Engineer: This site on 4-hydroxybenzoyl-CoA thioesterase from Clostridia mixes hydrophobic side chains with charges of both signs. How does an antibody Fv cover the greasy parts while accommodating their charged neighbors?

The target is: MISESKIIVRYQETDQMGIAHHSVYPVWFEVARTDFIKKLGITYSEIEKMGVMLPLTEVTCKYYKGTRYEDELTVTARVLSVSPSRMTFGYQVFLPGEKRPVSEGTTSHGFVDSGTFRAMNLKKRFPKLYQDLFDSIELRDAGG

The starting Fv is: VH: EVTLKESGPALVKPTQTLTLTCTFSGFSLSTGAIGVGWIRQPPGKALEWLANIYYSGRKDYNPSLKNRLTISKDTSKNQVVLTMTNMDPVDTATYYCARAMFLAFDVWGQGTMVTVSS VL: DIQMTQSPSSLSASVGDRVTITCLASEDIYVLLAWYQQKPGKAPKLLIYAADSLESGVPSRFSGSGSGTDYTLTISSLQPEDFATYYCQQYISFSLTFGGGTKVEIK

The two are predicted to dock like this:
Amino acid sequence: MISESKIIVRYQETDQMGIAHHSVYPVWFEVARTDFIKKLGITYSEIEKMGVMLPLTEVTCKYYKGTRYEDELTVTARVLSVSPSRMTFGYQVFLPGEKRPVSEGTTSHGFVDSGTFRAMNLKKRFPKLYQDLFDSIELRDAGG
Amino acid sequence: EVTLKESGPALVKPTQTLTLTCTFSGFSLSTGAIGVGWIRQPPGKALEWLANIYYSGRKDYNPSLKNRLTISKDTSKNQVVLTMTNMDPVDTATYYCARAMFLAFDVWGQGTMVTVSS
Amino acid sequence: DIQMTQSPSSLSASVGDRVTITCLASEDIYVLLAWYQQKPGKAPKLLIYAADSLESGVPSRFSGSGSGTDYTLTISSLQPEDFATYYCQQYISFSLTFGGGTKVEIK
Repeated sequence: MISESKIIVRYQETDQMGIAHHSVYPVWFEVARTDFIKKLGITYSEIEKMGVMLPLTEVTCKYYKGTRYEDELTVTARVLSVSPSRMTFGYQVFLPGEKRPVSEGTTSHGFVDSGTFRAMNLKKRFPKLYQDLFDSIELRDAGG
Repeated sequence: EVTLKESGPALVKPTQTLTLTCTFSGFSLSTGAIGVGWIRQPPGKALEWLANIYYSGRKDYNPSLKNRLTISKDTSKNQVVLTMTNMDPVDTATYYCARAMFLAFDVWGQGTMVTVSS
Repeated sequence: DIQMTQSPSSLSASVGDRVTITCLASEDIYVLLAWYQQKPGKAPKLLIYAADSLESGVPSRFSGSGSGTDYTLTISSLQPEDFATYYCQQYISFSLTFGGGTKVEIK
């Protein structure tokens, strides 16, 4: 399963030369991650209501080609791995019509109980959510 | 607009196998974490969940009926098929298919009445 | 399996009344609960998901609340079209279960 999010690079996201700052890519990843979770039929706010927090533990970014003010980007998200205690998303950023990404990255997240602030076993507590995340790895696109 | 419609026999004899087809439109099992479920309701009684099938091909069955139920999908035809073996008069009910979002059944078919009698 | 106990099984009320229906789960379901409305001869209709989230197009007089094992559906001012049977349903486990239903009747 892979989500796609459309993002237009904003003026405030760029330097004097109109090139997007490296620091905005994790924000674009967050948009793509949010859209991925919606493809599971749930929202981040609903996950939080269940008492699950997804604290970010690591972000990685690779920059192959700069992006510019008003570029129309496609940002993809997918689950790379999930265990009972943590998960990792992978992301790619594309310019229109380009087959190679201009940037790639990952984010890693723990599962934490919002009431106790302790690590949660997602597989035991919410087996359906865990299974949906796990199943999304083995499906390239949910094609027929 | 999302719609689902059940089709199958209105009358089944005891011991026969019931086959129901759910044909849906306005969504696909290929485009997101979506499923289709079957729920039945005997006349004047509560709803009873039977089975779900998801975009991934994962299947979940009501444990009390697991040995009698088979669910399958044909994503290209937008169809889900439920087979229930060894029908008995107590299985007389209206059978619904519904879209299973992660959280709930958000769109239902109109249902089809199945009577099991000699 | 997680048992869902609805109460009352039926009630009589007048237009304009505040109606409260209760659903008790046999174990914590962590707000993974839906409410459905069913009118005679019709398919069920989703009203509320995630215990308190209104489905699109559902009137604001419907509300859900609860946590843990105890959940409530409230109709703040009963309307003529609200006379129906209401069902709760848990979806925390892969084995989905419905409550027994609550029939809301006129007087």

Analyst: We can compare variants, though every structure and outcome here is a model's prediction, untested by experiment. HC and LC mark the binder's heavy and light chains, each numbered sequentially; other residues are the target's.

Engineer: Take LC A50E, where the alanine grazes Lys49.

Analyst: It comes out far behind the starting baseline in the prediction. No reliable pose emerges, so contacts cannot explain why; perhaps glutamate lacks room despite the nearby positive charge.

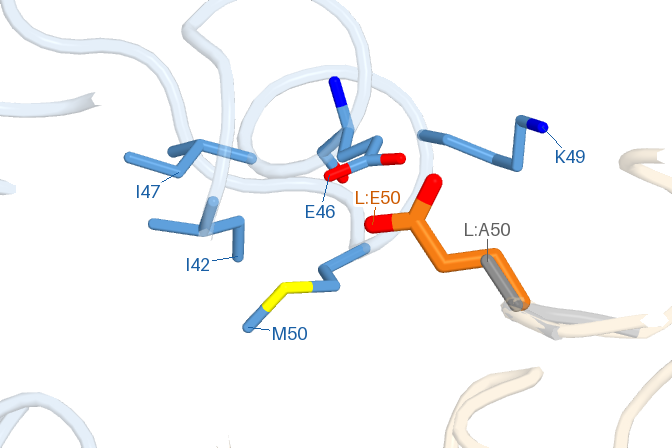
LC A50E is overlaid near Glu46, Lys49 and Met50, with the old side chain gray, the new one orange and target residues blue. Throughout, dashed lines are the polar contacts of just the one model drawn; the text goes by what most predictions agree on, which may be fewer bonds.

Engineer: What about HC A33P, LC D52S and LC Y91N together? The alanine touches Leu40 and hydrogen-bonds backbone to backbone with Lys39, the aspartate salt-bridges Lys49, and the tyrosine skims Lys128.

Analyst: This step is predicted to boost binding greatly and becomes the baseline. HC Pro33 rests against Lys39 and Leu40, LC Asn91 hydrogen-bonds to Lys128, and LC Ser52 gives up the salt bridge. Elsewhere, HC Arg58 gains one with Asp132. Proline may stiffen its loop while asparagine supplies a compact polar partner, but their contributions cannot be separated.

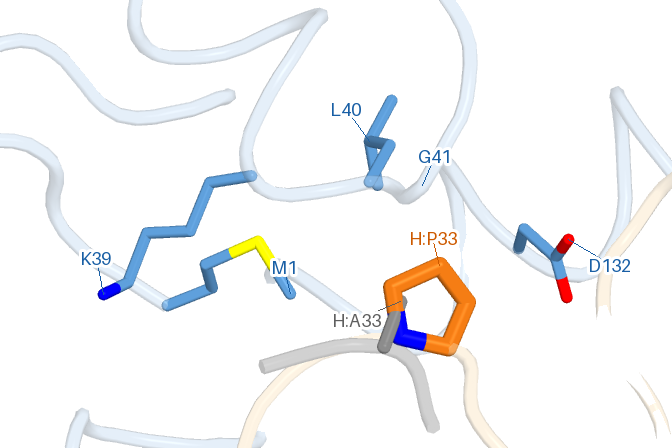
HC A33P is shown with Met1, Lys39 and Leu40.

Engineer: Consider HC T31D, HC F102M and LC Y30F. The threonine brushes the target's tail, the phenylalanine contacts Ile42, Met50, Lys128 and Leu129, and the tyrosine lies against Arg125 and Phe126.

Analyst: The combination is computed to be unfavorable and is dropped. HC Asp31 just reaches Lys39, HC Met102 meets Leu40, Ile42, Leu129 and Asp132, and LC Phe30 keeps both partners. Packing largely survives, leaving no obvious cause.

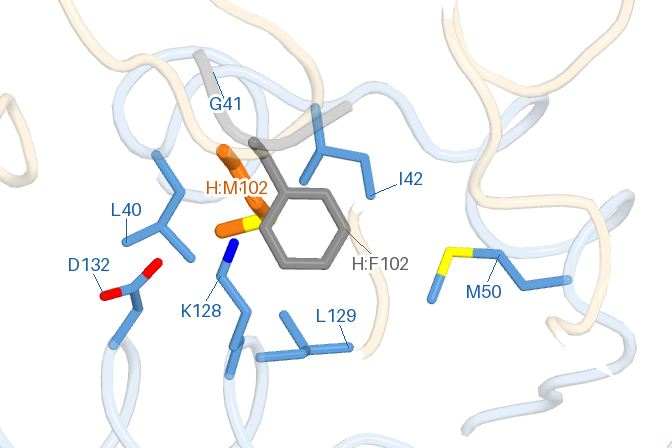
HC F102M appears among Leu40, Ile42, Leu129 and Asp132.

Engineer: And LC S93D, whose serine in CDR-L3 makes only glancing contact with Lys128?

Analyst: Predicted binding diminishes sharply, so the baseline stays. The antibody docks differently, with LC Asp93 forming a salt bridge to Lys124 and a backbone hydrogen bond to Arg118. The added charge may favor a competing, poorer arrangement.

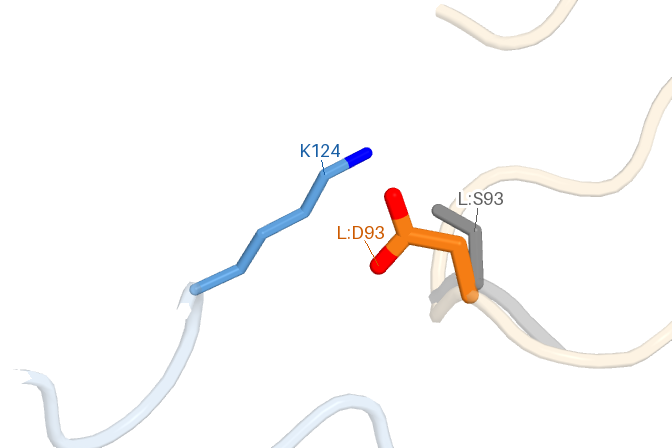
LC S93D is shown in an overlay beside Lys124.

Engineer: Next door, LC Phe94 covers Pro127, Lys128 and Gln131. How does LC F94N fare?

Analyst: It comes out behind in the prediction and is set aside. Asparagine scarcely reaches Pro127 and Lys128, and LC Asn91 loses its backbone hydrogen bond to Lys128. A small polar group probably covers the proline ring and lysine's hydrocarbon stem poorly.

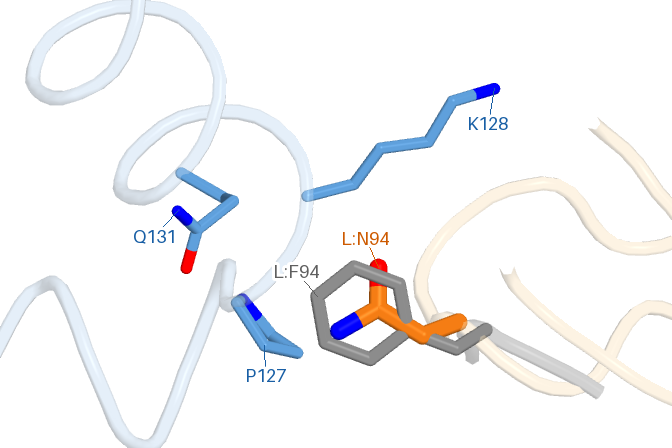
LC F94N faces Pro127, Lys128 and Gln131.

Engineer: What about LC F94L, replacing that same ring over Pro127, Lys128 and Gln131?

Analyst: This replacement is computed to be favorable and joins the baseline. Leucine holds Pro127 and Lys128 while letting go of Gln131, and HC Leu103 picks up Ile42. Alongside the asparagine result, that suggests the position needs hydrophobic bulk but no aromatic ring.

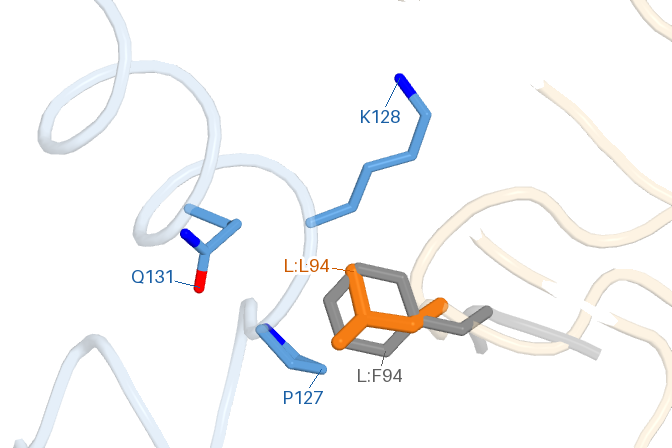
LC F94L is drawn with Pro127, Lys128 and Gln131.

Engineer: On this baseline, LC Ser93 lightly touches Pro127 and Lys128. What does LC S93D do here?

Analyst: It falls far behind in the prediction, and serine stays. The pose changes again, with aspartate engaging Lys124 and Arg118. Seeing this on both backgrounds suggests that a new salt bridge need not repay the loss of the original fit.

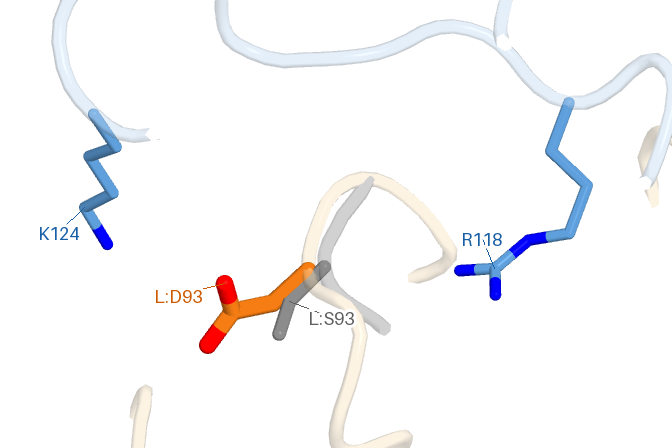
An overlay shows LC S93D near Arg118 and Lys124.

Engineer: Now pair HC R58E with LC V31E. The arginine lies against Gln131 and salt-bridges Asp132 and Asp135; the valine contacts Lys49 and Met50.

Analyst: The pair is predicted to diminish binding greatly and is not kept. There is no dependable pose to inspect. Glutamate facing the aspartates would plausibly be repelled, though putting a charge beside Met50 could also cost something.

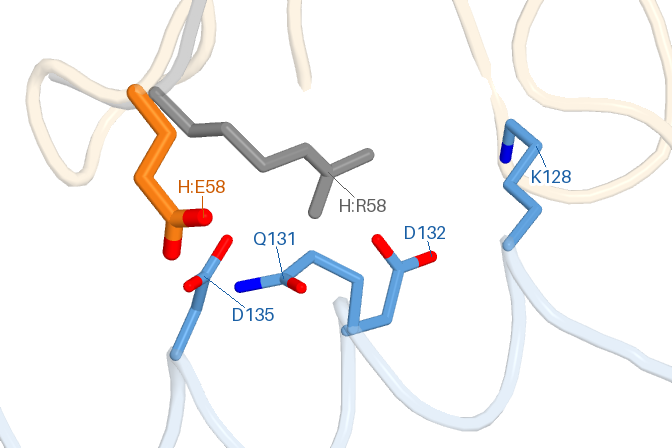
HC R58E is overlaid beside Gln131, Asp132 and Asp135.

Engineer: How about HC Y55W with HC R58Q? The tyrosine skims Met1, Asp135 and Ser136, and the arginine has those same salt bridges.

Analyst: That step is computed to be strongly unfavorable, leaving the baseline unchanged. The antibody's placement is uncertain. Neutral glutamine cannot replace arginine's charge pairing, but the bulkier tryptophan might also be responsible.

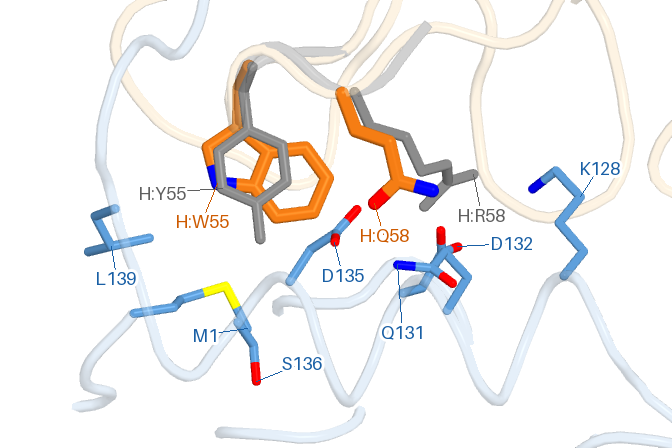
HC R58Q and HC Y55W are overlaid near Met1, Asp132, Asp135 and Ser136.

Engineer: LC Tyr30 sits against Arg125 and Phe126, here also hydrogen-bonding to Arg125. What happens with LC Y30L?

Analyst: The prediction puts it far behind, so tyrosine remains. Leucine still touches both residues, but the hydrogen bond disappears. A flat ring probably suits arginine and phenylalanine better than a branched chain does. Since LC Y30F came with other replacements, the roles of ring and hydroxyl remain unresolved.

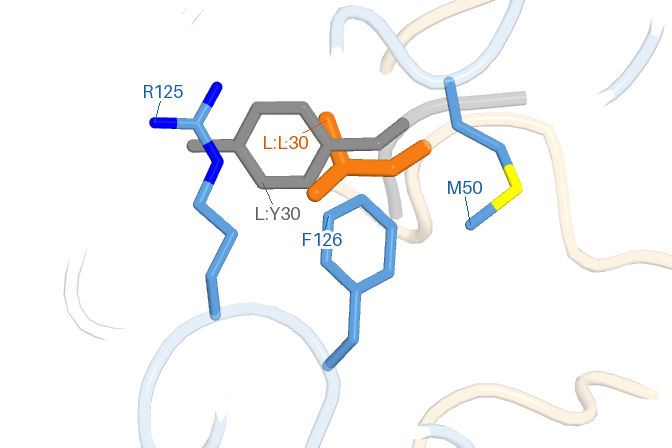
LC Y30L is shown with Met50, Arg125 and Phe126.

Engineer: Take HC P33A with LC I92E. The proline contacts Met1, Lys39 and Leu40; the isoleucine leans on Phe126 and shares a backbone hydrogen bond with Lys128.

Analyst: Together they greatly diminish predicted binding, and neither carries forward. HC Ala33 recovers its backbone bond to Lys39 but packs only against Leu40. LC Glu92 merely brushes the stretch from Arg125 to Lys128, without the backbone bond. Thinner nonpolar packing at either position could account for this.

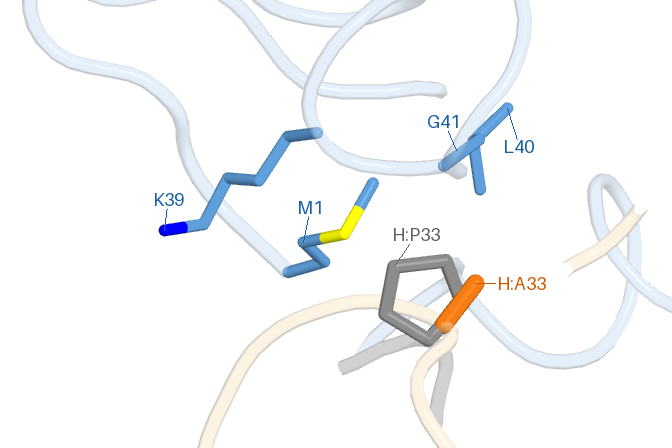
HC P33A appears beside Met1, Lys39 and Leu40.

Engineer: Suppose HC P33A comes with HC F102I and LC S93D. Proline and serine start with the contacts already described; the phenylalanine touches Ile42 and Leu129, with a backbone hydrogen bond to Lys128.

Analyst: This set comes out far behind in the prediction and is discarded. The pose shifts, bringing HC Ala33 and HC Ile102 onto Phe117 and LC Asp93 near Lys124. The aspartate is a reasonable suspect, since it changes the docking on its own, but this step cannot apportion blame.

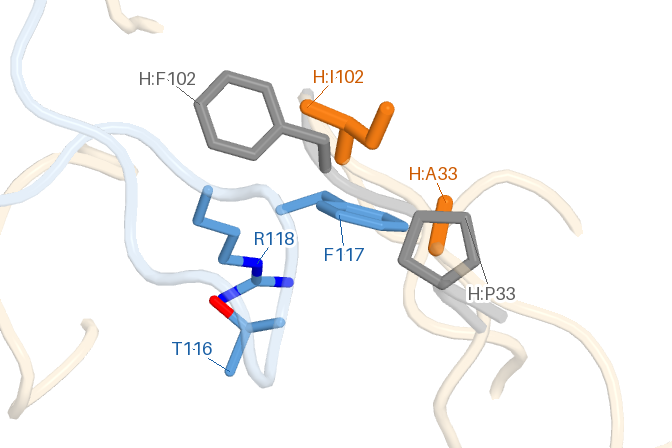
HC F102I and HC P33A are shown in an overlay with Thr116, Phe117 and Arg118.

Engineer: And HC F102I with LC S52D? The phenylalanine again starts against Ile42 and Leu129, while the serine hydrogen-bonds to Lys49.

Analyst: This pair is predicted to boost binding and becomes the baseline. HC Ile102 keeps those partners and the backbone bond to Lys128, adding Gly41 and Asp132. LC Asp52 restores the starting salt bridge to Lys49. Closer fit, charge pairing or both may contribute.

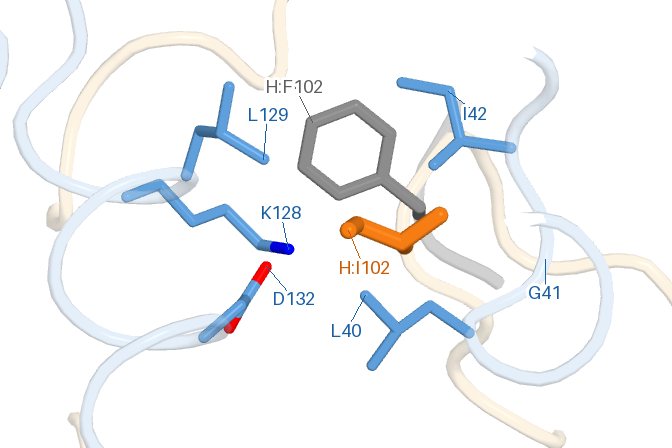
HC F102I sits among Gly41, Ile42, Lys128, Leu129 and Asp132.

Engineer: What of HC Y54F, HC R58T and LC N91L? The tyrosine grazes Lys128 and Asp132, the arginine bridges Asp132 and Asp135, and the asparagine now only brushes Lys128.

Analyst: The computed effect is strongly unfavorable, so the baseline holds. No trustworthy pose results. Losing arginine's salt bridges would fit the other steps that remove it, although each includes additional replacements.

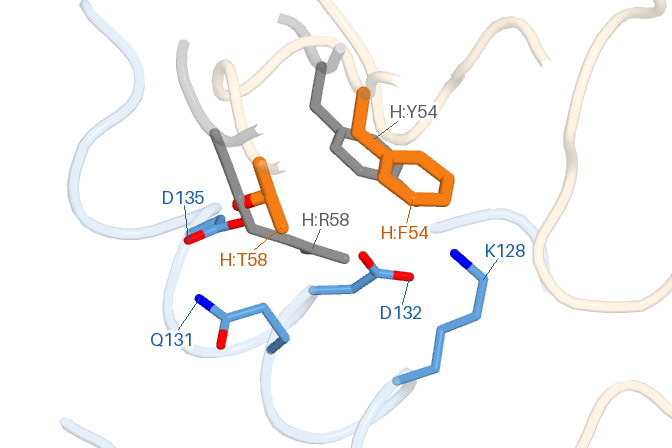
HC R58T and HC Y54F are drawn with Lys128, Gln131, Asp132 and Asp135.

Engineer: Which variant ranks highest overall?

Analyst: The one carrying HC A33P, HC F102I, LC Y91N and LC F94L, with LC Asp52 as at the start. It comes out far ahead of the starting design in the prediction, with a confidently modelled interface.

Its sequence is: VH: EVTLKESGPALVKPTQTLTLTCTFSGFSLSTGPIGVGWIRQPPGKALEWLANIYYSGRKDYNPSLKNRLTISKDTSKNQVVLTMTNMDPVDTATYYCARAMILAFDVWGQGTMVTVSS VL: DIQMTQSPSSLSASVGDRVTITCLASEDIYVLLAWYQQKPGKAPKLLIYAADSLESGVPSRFSGSGSGTDYTLTISSLQPEDFATYYCQQNISLSLTFGGGTKVEIK

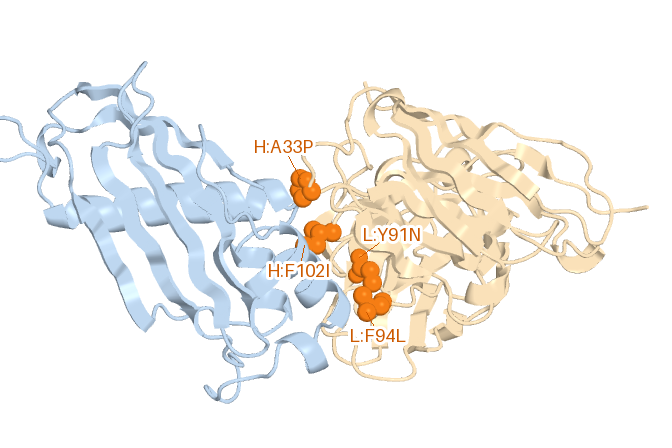
The whole complex shows the target in pale blue and the binder in pale orange, with side chains that differ from the start as orange spheres.

Engineer: So what does this target want from a binder?

Analyst: The predictions favor hydrophobic packing flanked by matched charges. HC Ile102 and HC Leu103 cover the patch around Ile42, HC Pro33 meets Lys39 and Leu40, and LC Leu32 and LC Ile92 contact Phe126. Positive HC Arg58 faces Asp132 and Asp135, negative LC Asp52 faces Lys49, and small, polar LC Asn91 lies near Lys128. Those preferences rest on modelled contacts and combined replacements. Single replacements speak more directly, favoring tyrosine over leucine at LC position 30, and leucine over phenylalanine or asparagine at LC position 94.

The predictions argue against glutamate at LC position 50, aspartate at LC position 93 and, less directly, removing HC Arg58. A nearby lysine alone is not enough reason to add an acid.